# Fitting a helical minibinder to a DUF7007 domain

How does a helical binder grip a surface where exposed nonpolar side chains are mixed with glutamines, glutamates and backbone groups? It has to cover the greasy parts while replacing the hydrogen bonds that the polar parts make with water. That is the problem posed by this site on a DUF7007 domain-containing protein from Ktedonobacterales. No affinities have been measured here, and every structure and outcome is a prediction.

Target sequence: MSGKMQTPWGTSQMTQQLENGVFWVETATHGGLLIENAQAKTMLSEKALEIGQSWHDFIAFEQEHDMMVVFYEHPEWYPWVEEELTEKLAEDSLRQHHPQYFGP

Starting binder, 74 residues: LEALLAELRGRIREMEREEDLPKLNRMAMAIKRLIKAMPPEHRERLDEVLARAFDVANEVFDRIQAEKARRARQ

Predicted complex (target, then binder):
Amino acid sequence: MSGKMQTPWGTSQMTQQLENGVFWVETATHGGLLIENAQAKTMLSEKALEIGQSWHDFIAFEQEHDMMVVFYEHPEWYPWVEEELTEKLAEDSLRQHHPQYFGP
Amino acid sequence: LEALLAELRGRIREMEREEDLPKLNRMAMAIKRLIKAMPPEHRERLDEVLARAFDVANEVFDRIQAEKARRARQ
């Protein structure tokens, strides 16, 4: 069925793939990234993995609070978010929501 | 409003390739923000445009999954 994917937030209304195993999904009330467990372990730091939410075979990064850590670590994906996204803006967002990322 | 809607529909119509996905995604998210900011009488028109953007994105996703399944059989 076209574009449908199960997510921790319900069945998606839109599904896109940024990379093999890396999906941007939108539902009626939420959105975010779902990253297959194997891909997440190779692509993200342990601190980023701690921010994500384990869900079946995926790590989920909620759009409003969590998702920016993924882009902070992968600036090649910035065009998906905002044409003007910068490392400083991503860092500021990450410091606001998950300051422990930058700590010991 | 009518000129904006026509422009958005035109841009979406031109975005049918995998390489267009980041731009399509940015536009879809911008439309979602616009819907939240607009008076209720305009939201239905913008909702229709957003649904078209989602349909295009889903069609590209389906093509990618079909290609992946085909390669897995080789």
């Amino acid at each position: 069925m076209s574009g449908k994917m199960q997510t921790p937030w319900g069945t998606s209304q839109m599904t896109q793939q940024l990379e093999n195993g890396v999906f941007w999904v939108e539902t009626a009330t939420h959105g975010g990234l779902l990253i297959e467990n194997a891909q997440a372990k190779t692509m993200l730091s342990e601190k980023a993995l701690e921010i994500g939410q384990s869900w079946h075979d995926f790590i989920a990064f909620e759009q409003e609070h969590d998702m920016m850590v993924v882009f902070y670590e992968h600036p090649e994906w910035y065009p998906w978010v905002e044409e003007e996204l910068t490392e400083k803006l991503a860092e500021d967002s990450l410091r606001q929501h998950h300051p422990q990322y930058f700590g010991p | 409003l009518e000129a904006l809607l026509a422009e958005l529909r035109g841009r979406i119509r031109e975005m049918e390739r995998e390489e267009d996905l980041p731009k399509l995604n940015r536009m879809a998210m911008a439309i979602k923000r616009l819907i939240k900011a607009m008076p209720p009488e305009h939201r239905e028109r913008l909702d229709e445009v957003l649904a078209r953007a989602f349909d295009v994105a889903n069609e590209v996703f389906d093509r990618i999954q079909a290609e992946k399944a085909r390669r897995a059989r080789q």

The binder's helix 2 lies against the target's W24, E26 and the stretch from P79 to E83. Helix 3 covers the target's Q13 to Q17 strand and reaches its N-terminal loop. Each step modifies the working design, meaning the best so far, and is compared with it. Changes always refer to binder residues.

## The W80 patch and the end of helix 3

The first step, R26->F, lowers predicted affinity sharply. The helix 2 arginine hydrogen bonds to the backbone of target P79 and lies along W80 to E83. With phenylalanine, the binder has no reliable placement. The likely reason is that a phenyl ring can neither donate that bond nor complement the two glutamates.

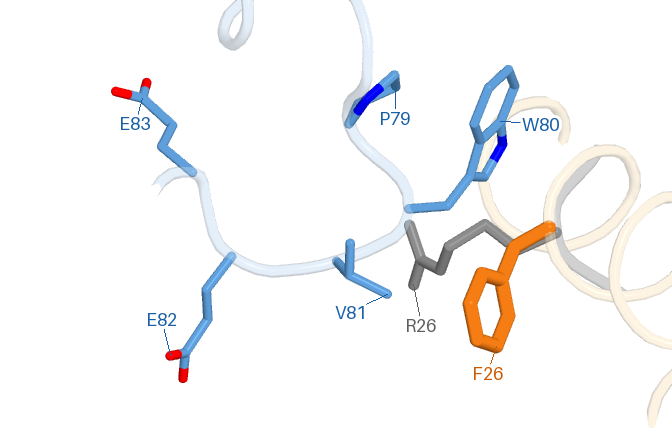
R26->F beside target P79 to E83, with the old side chain gray, the new one orange and target residues blue. Each close-up shows one of several predicted models, with close polar atoms joined by dashes; the text goes by what most predictions agree on, which may be fewer bonds.

With L21->N, the modelled interface deteriorates badly. This helix 2 leucine rests against target W80, and the asparagine variant cannot be docked with confidence. A small polar amide is probably a poor cover for the indole ring.

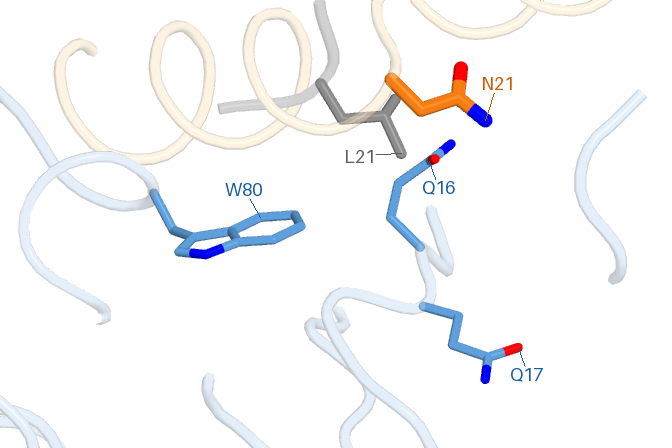
L21->N with target Q16, Q17 and W80.

K68->A is expected to enhance affinity and becomes the working design. The lysine, late in helix 3, only grazes target Q17, and alanine makes no lasting contact. Binder N25 also loses its hydrogen bond to target Q16, so the contacts do not explain the gain. Alanine's strong helix preference may contribute.

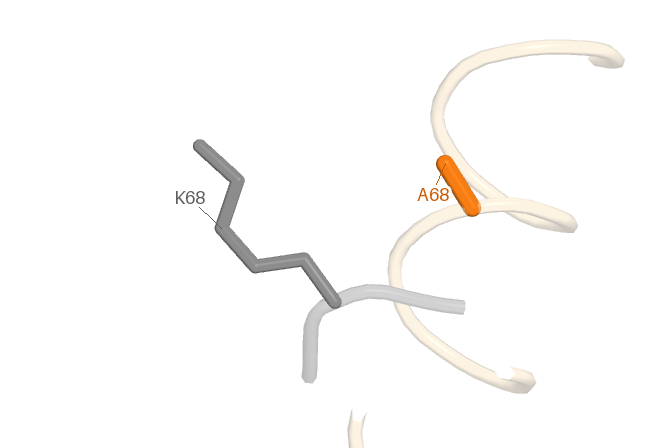
K68->A, with the old binder laid onto the new pose and no target residue close enough to draw.

Next door, A69->E gives a far lower predicted affinity. The alanine has no steady partner on the target, yet glutamate leaves the binding mode uncertain. No lost side-chain contact accounts for this, though extra negative charge may be unwelcome near an acidic target.

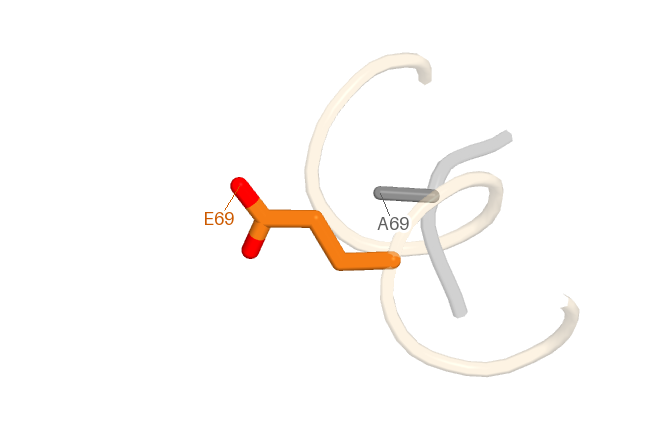
A69->E laid onto the earlier pose, with no target residue close enough to draw.

## Contacts around P79 and the target's strands

Pairing P22->V with A28->P is expected to reduce affinity greatly. In helix 2, P22 sits against target P79 and W80, while A28 just brushes target M14. No dependable complex emerges. Proline in mid-helix removes a backbone hydrogen bond and could distort the helix, but the two changes cannot be judged separately.

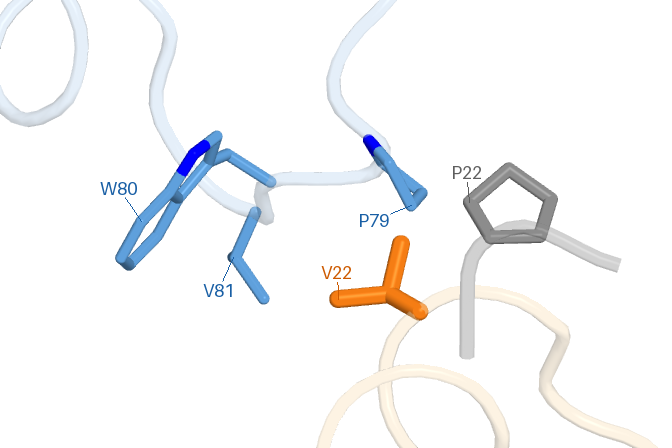
P22->V with target P79, W80 and V81.

After F61->Y, the modelled interface deteriorates severely. The helix 3 phenylalanine lies over target Q16 and Q17, whereas the tyrosine variant finds no convincing position. Only a hydroxyl has been added, which suggests that the ring tip lacks either room or a suitable polar partner.

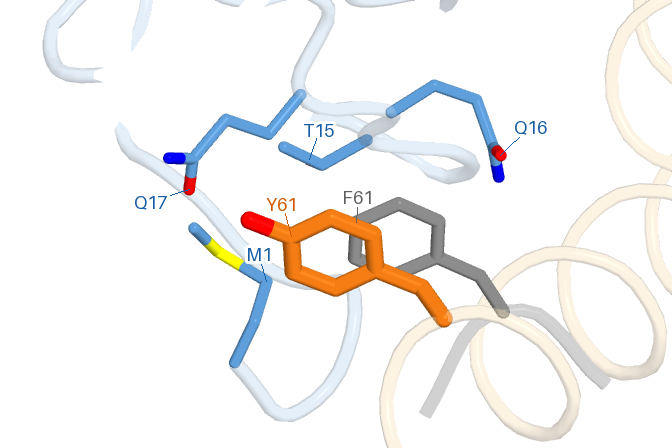
F61->Y laid onto the earlier pose, with target M1 and T15 to Q17.

Predicted affinity is also much lower for P22->L alone. Leucine still touches target W80 but gives up proline's contact with P79. The compact ring seems to fit against both residues in a way that a longer, branched side chain cannot.

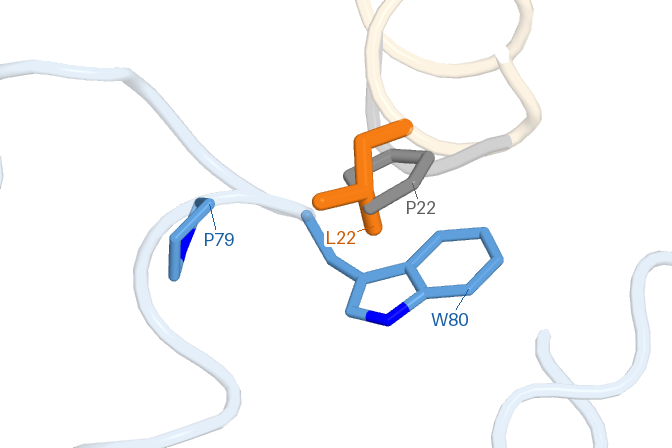
P22->L with target P79 and W80.

L50->E is expected to reduce affinity substantially. This helix 3 leucine makes only glancing contact with target A28, but with glutamate the placement becomes unreliable. So small a contact hardly explains the loss. The charge may disturb the binder's own packing or be repelled by acidic target residues.

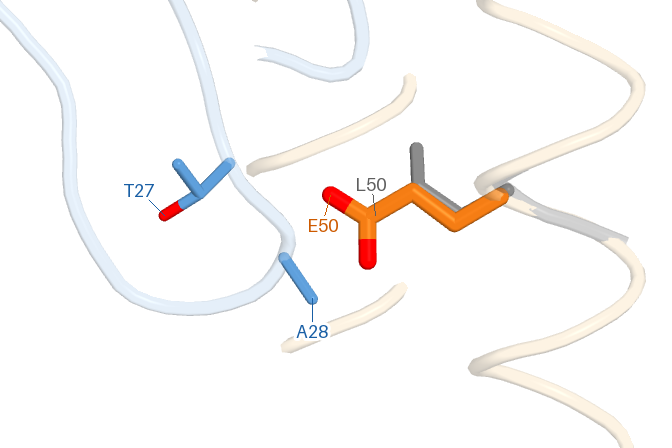
L50->E laid onto the earlier pose, with target T27 and A28.

For K32->Q, predicted affinity is lower. The helix 2 lysine forms a salt bridge with target E26 and hydrogen bonds to the backbone of T27 and H30. Glutamine keeps a neutral hydrogen bond to E26 but loses the backbone bonds, and a new contact between binder R26 and target W80 does not compensate. This pocket of oxygen atoms appears to favor a long, positively charged donor.

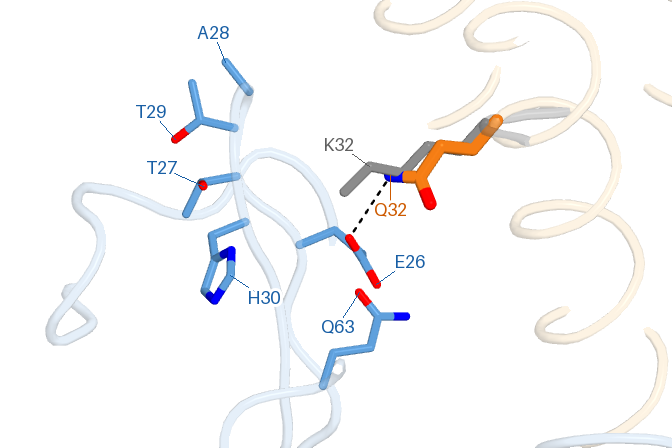
K32->Q with target E26 to H30 and Q63.

## The contact faces of helices 2 and 3

Combining R26->Y and F54->L makes the modelled interface deteriorate drastically. Originally, R26 bonds to the backbone of target P79, and F54 in helix 3 spans target Q13, M14 and E26. The variant has no trustworthy pose. A second aromatic at 26 echoes the phenylalanine result, but the smaller side chain at 54 could also be responsible.

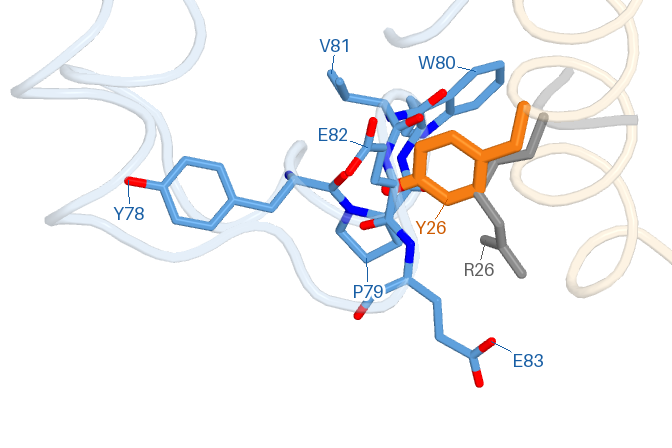
R26->Y laid onto the earlier pose, with target Y78 to E83.

L21->I together with R33->Y yields a much lower predicted affinity. L21 covers target W80, while R33, further along helix 2, has no stable target contact. The new complex is poorly defined. Isoleucine's branching might spoil the fit, or removing a positive charge might matter, and this step cannot tell which.

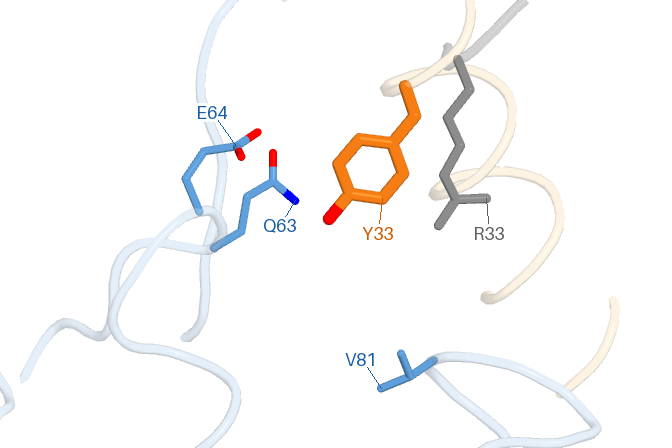
R33->Y laid onto the earlier pose, with target Q63, E64 and V81.

The pair L24->V and F61->K is expected to reduce affinity. Valine loses the faint touch that L24, in helix 2, makes with target Q16. Lysine trades phenylalanine's contact with target Q17 for one with M14, stays against Q16 and hydrogen bonds to it. Binder L50 also settles against target A28. A flexible chain can apparently fit at 61, but the added hydrogen bond does not bring a net gain for this pair.

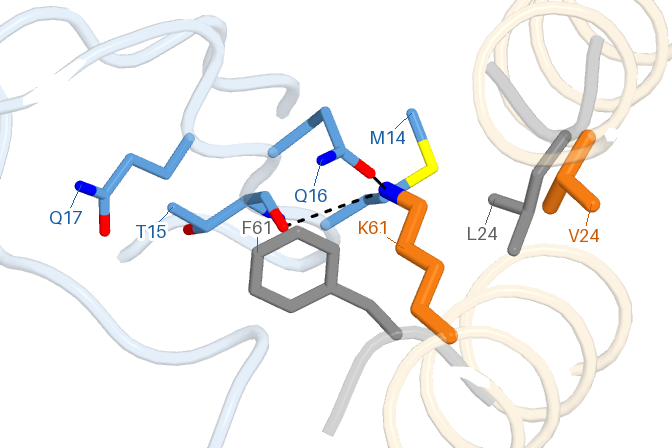
F61->K and L24->V with target M14 to Q17.

With F54->M and F61->Y together, predicted affinity falls a long way. Both helix 3 phenylalanines normally lie on the target's strands, F54 at Q13, M14 and E26 and F61 at Q16 and Q17. The variant cannot be placed reliably. Tyrosine at 61 has that effect alone, so this says little about methionine at 54.

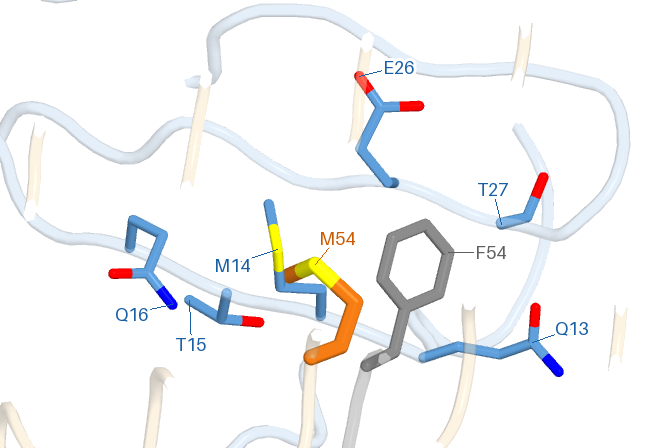
F54->M laid onto the earlier pose, with target Q13 to Q16, E26 and T27.

## Around W24 and the strand backbone

The modelled interface improves with M29->R and F61->M, and both are carried forward. In helix 2, M29 lies against target W24 and E26. Arginine keeps the W24 contact, leaves E26 and hydrogen bonds to the backbone of V81. Methionine at 61 covers target Q16 and Q17 as phenylalanine did.

Elsewhere, binder R33 gains a salt bridge with target E82 and binder A57 a backbone hydrogen bond to target Q16, while binder N58 loses contact with target M14. The more pliable methionine may let helix 3 settle closer, but neither change can take sole credit.

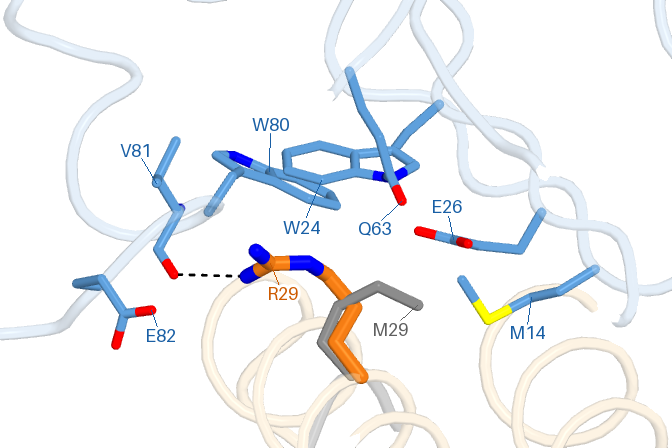
M29->R with target M14, W24, E26 and W80 to E82.

N58->Q is expected to reduce affinity steeply. The helix 3 asparagine touches target G3 and hydrogen bonds to the backbone of Q13 and T15. Glutamine retains G3 and T15 but loses Q13. The R33 salt bridge and the A57 bond disappear too, as does binder N25's bond to the backbone of target W80. New contacts from binder N25 to target Q16 and binder M61 to target T15 do not make up for this. One extra methylene seems enough to shift the whole fit.

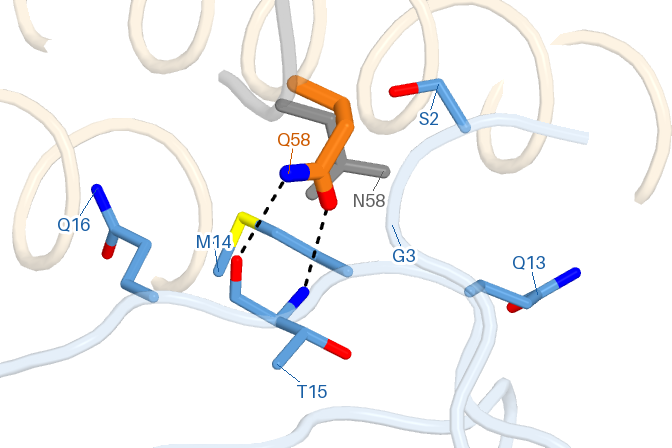
N58->Q with target S2, G3 and Q13 to Q16.

R29->I leaves predicted affinity essentially unchanged, so the working design keeps arginine. Isoleucine lies against target W24 and E26 without the bond to V81. Binder R33 loses its salt bridge to target E82, while binder Q65 gains a hydrogen bond to target Q17. Covering W24, which both side chains do, may matter more here than charge.

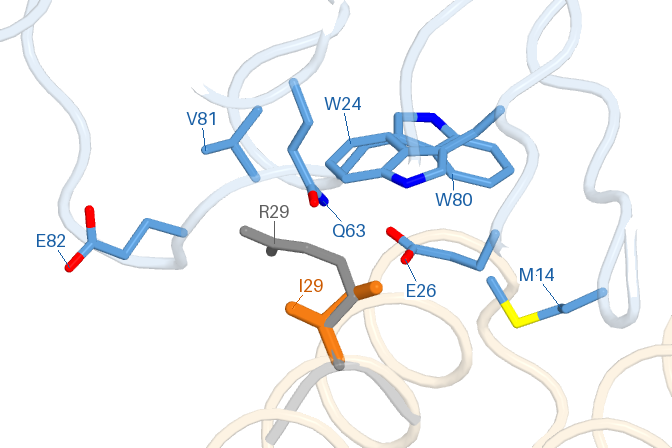
R29->I with target M14, W24, E26 and W80 to E82.

## What this target wants

The best design carries M29->R, F61->M and K68->A. Its interface is confidently modelled, and its predicted affinity is far higher than the starting binder's.

Final binder: LEALLAELRGRIREMEREEDLPKLNRMARAIKRLIKAMPPEHRERLDEVLARAFDVANEVMDRIQAEAARRARQ

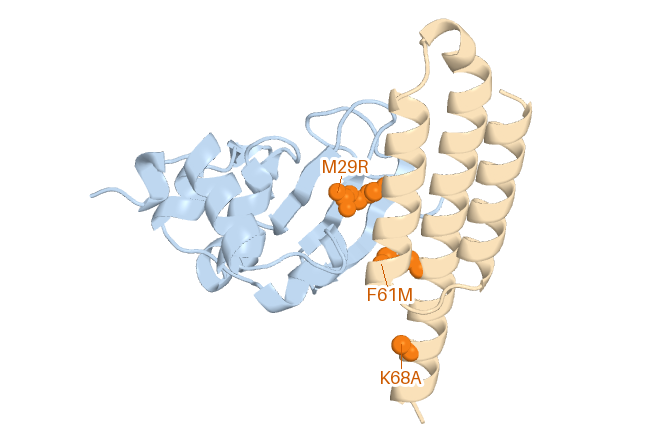
The final complex, with the target pale blue, the binder pale orange and the side chains that differ from the start as orange spheres.

On helix 2, the predictions favor leucine at 21 and compact proline at 22 against the target's P79 and W80 patch. They favor arginine at 26 and lysine at 32, positive donors that reach backbone groups beside target glutamates. Position 29 accepts arginine or isoleucine over target W24. Binder N25 also contacts both target tryptophans, though it is never varied.

On helix 3, they favor asparagine at 58, whose length suits the target's strand backbone, and a nonpolar methionine or phenylalanine at 61. F54 is worth keeping for its broad contact, although its replacements appear only in pairs. Alanine is preferred to lysine at 68.

The predictions argue against aromatics at 26, asparagine at 21, leucine at 22, glutamine at 32 or 58, and tyrosine at 61. They also disfavor glutamate at 50 or 69, even though those positions make little or no contact with the target.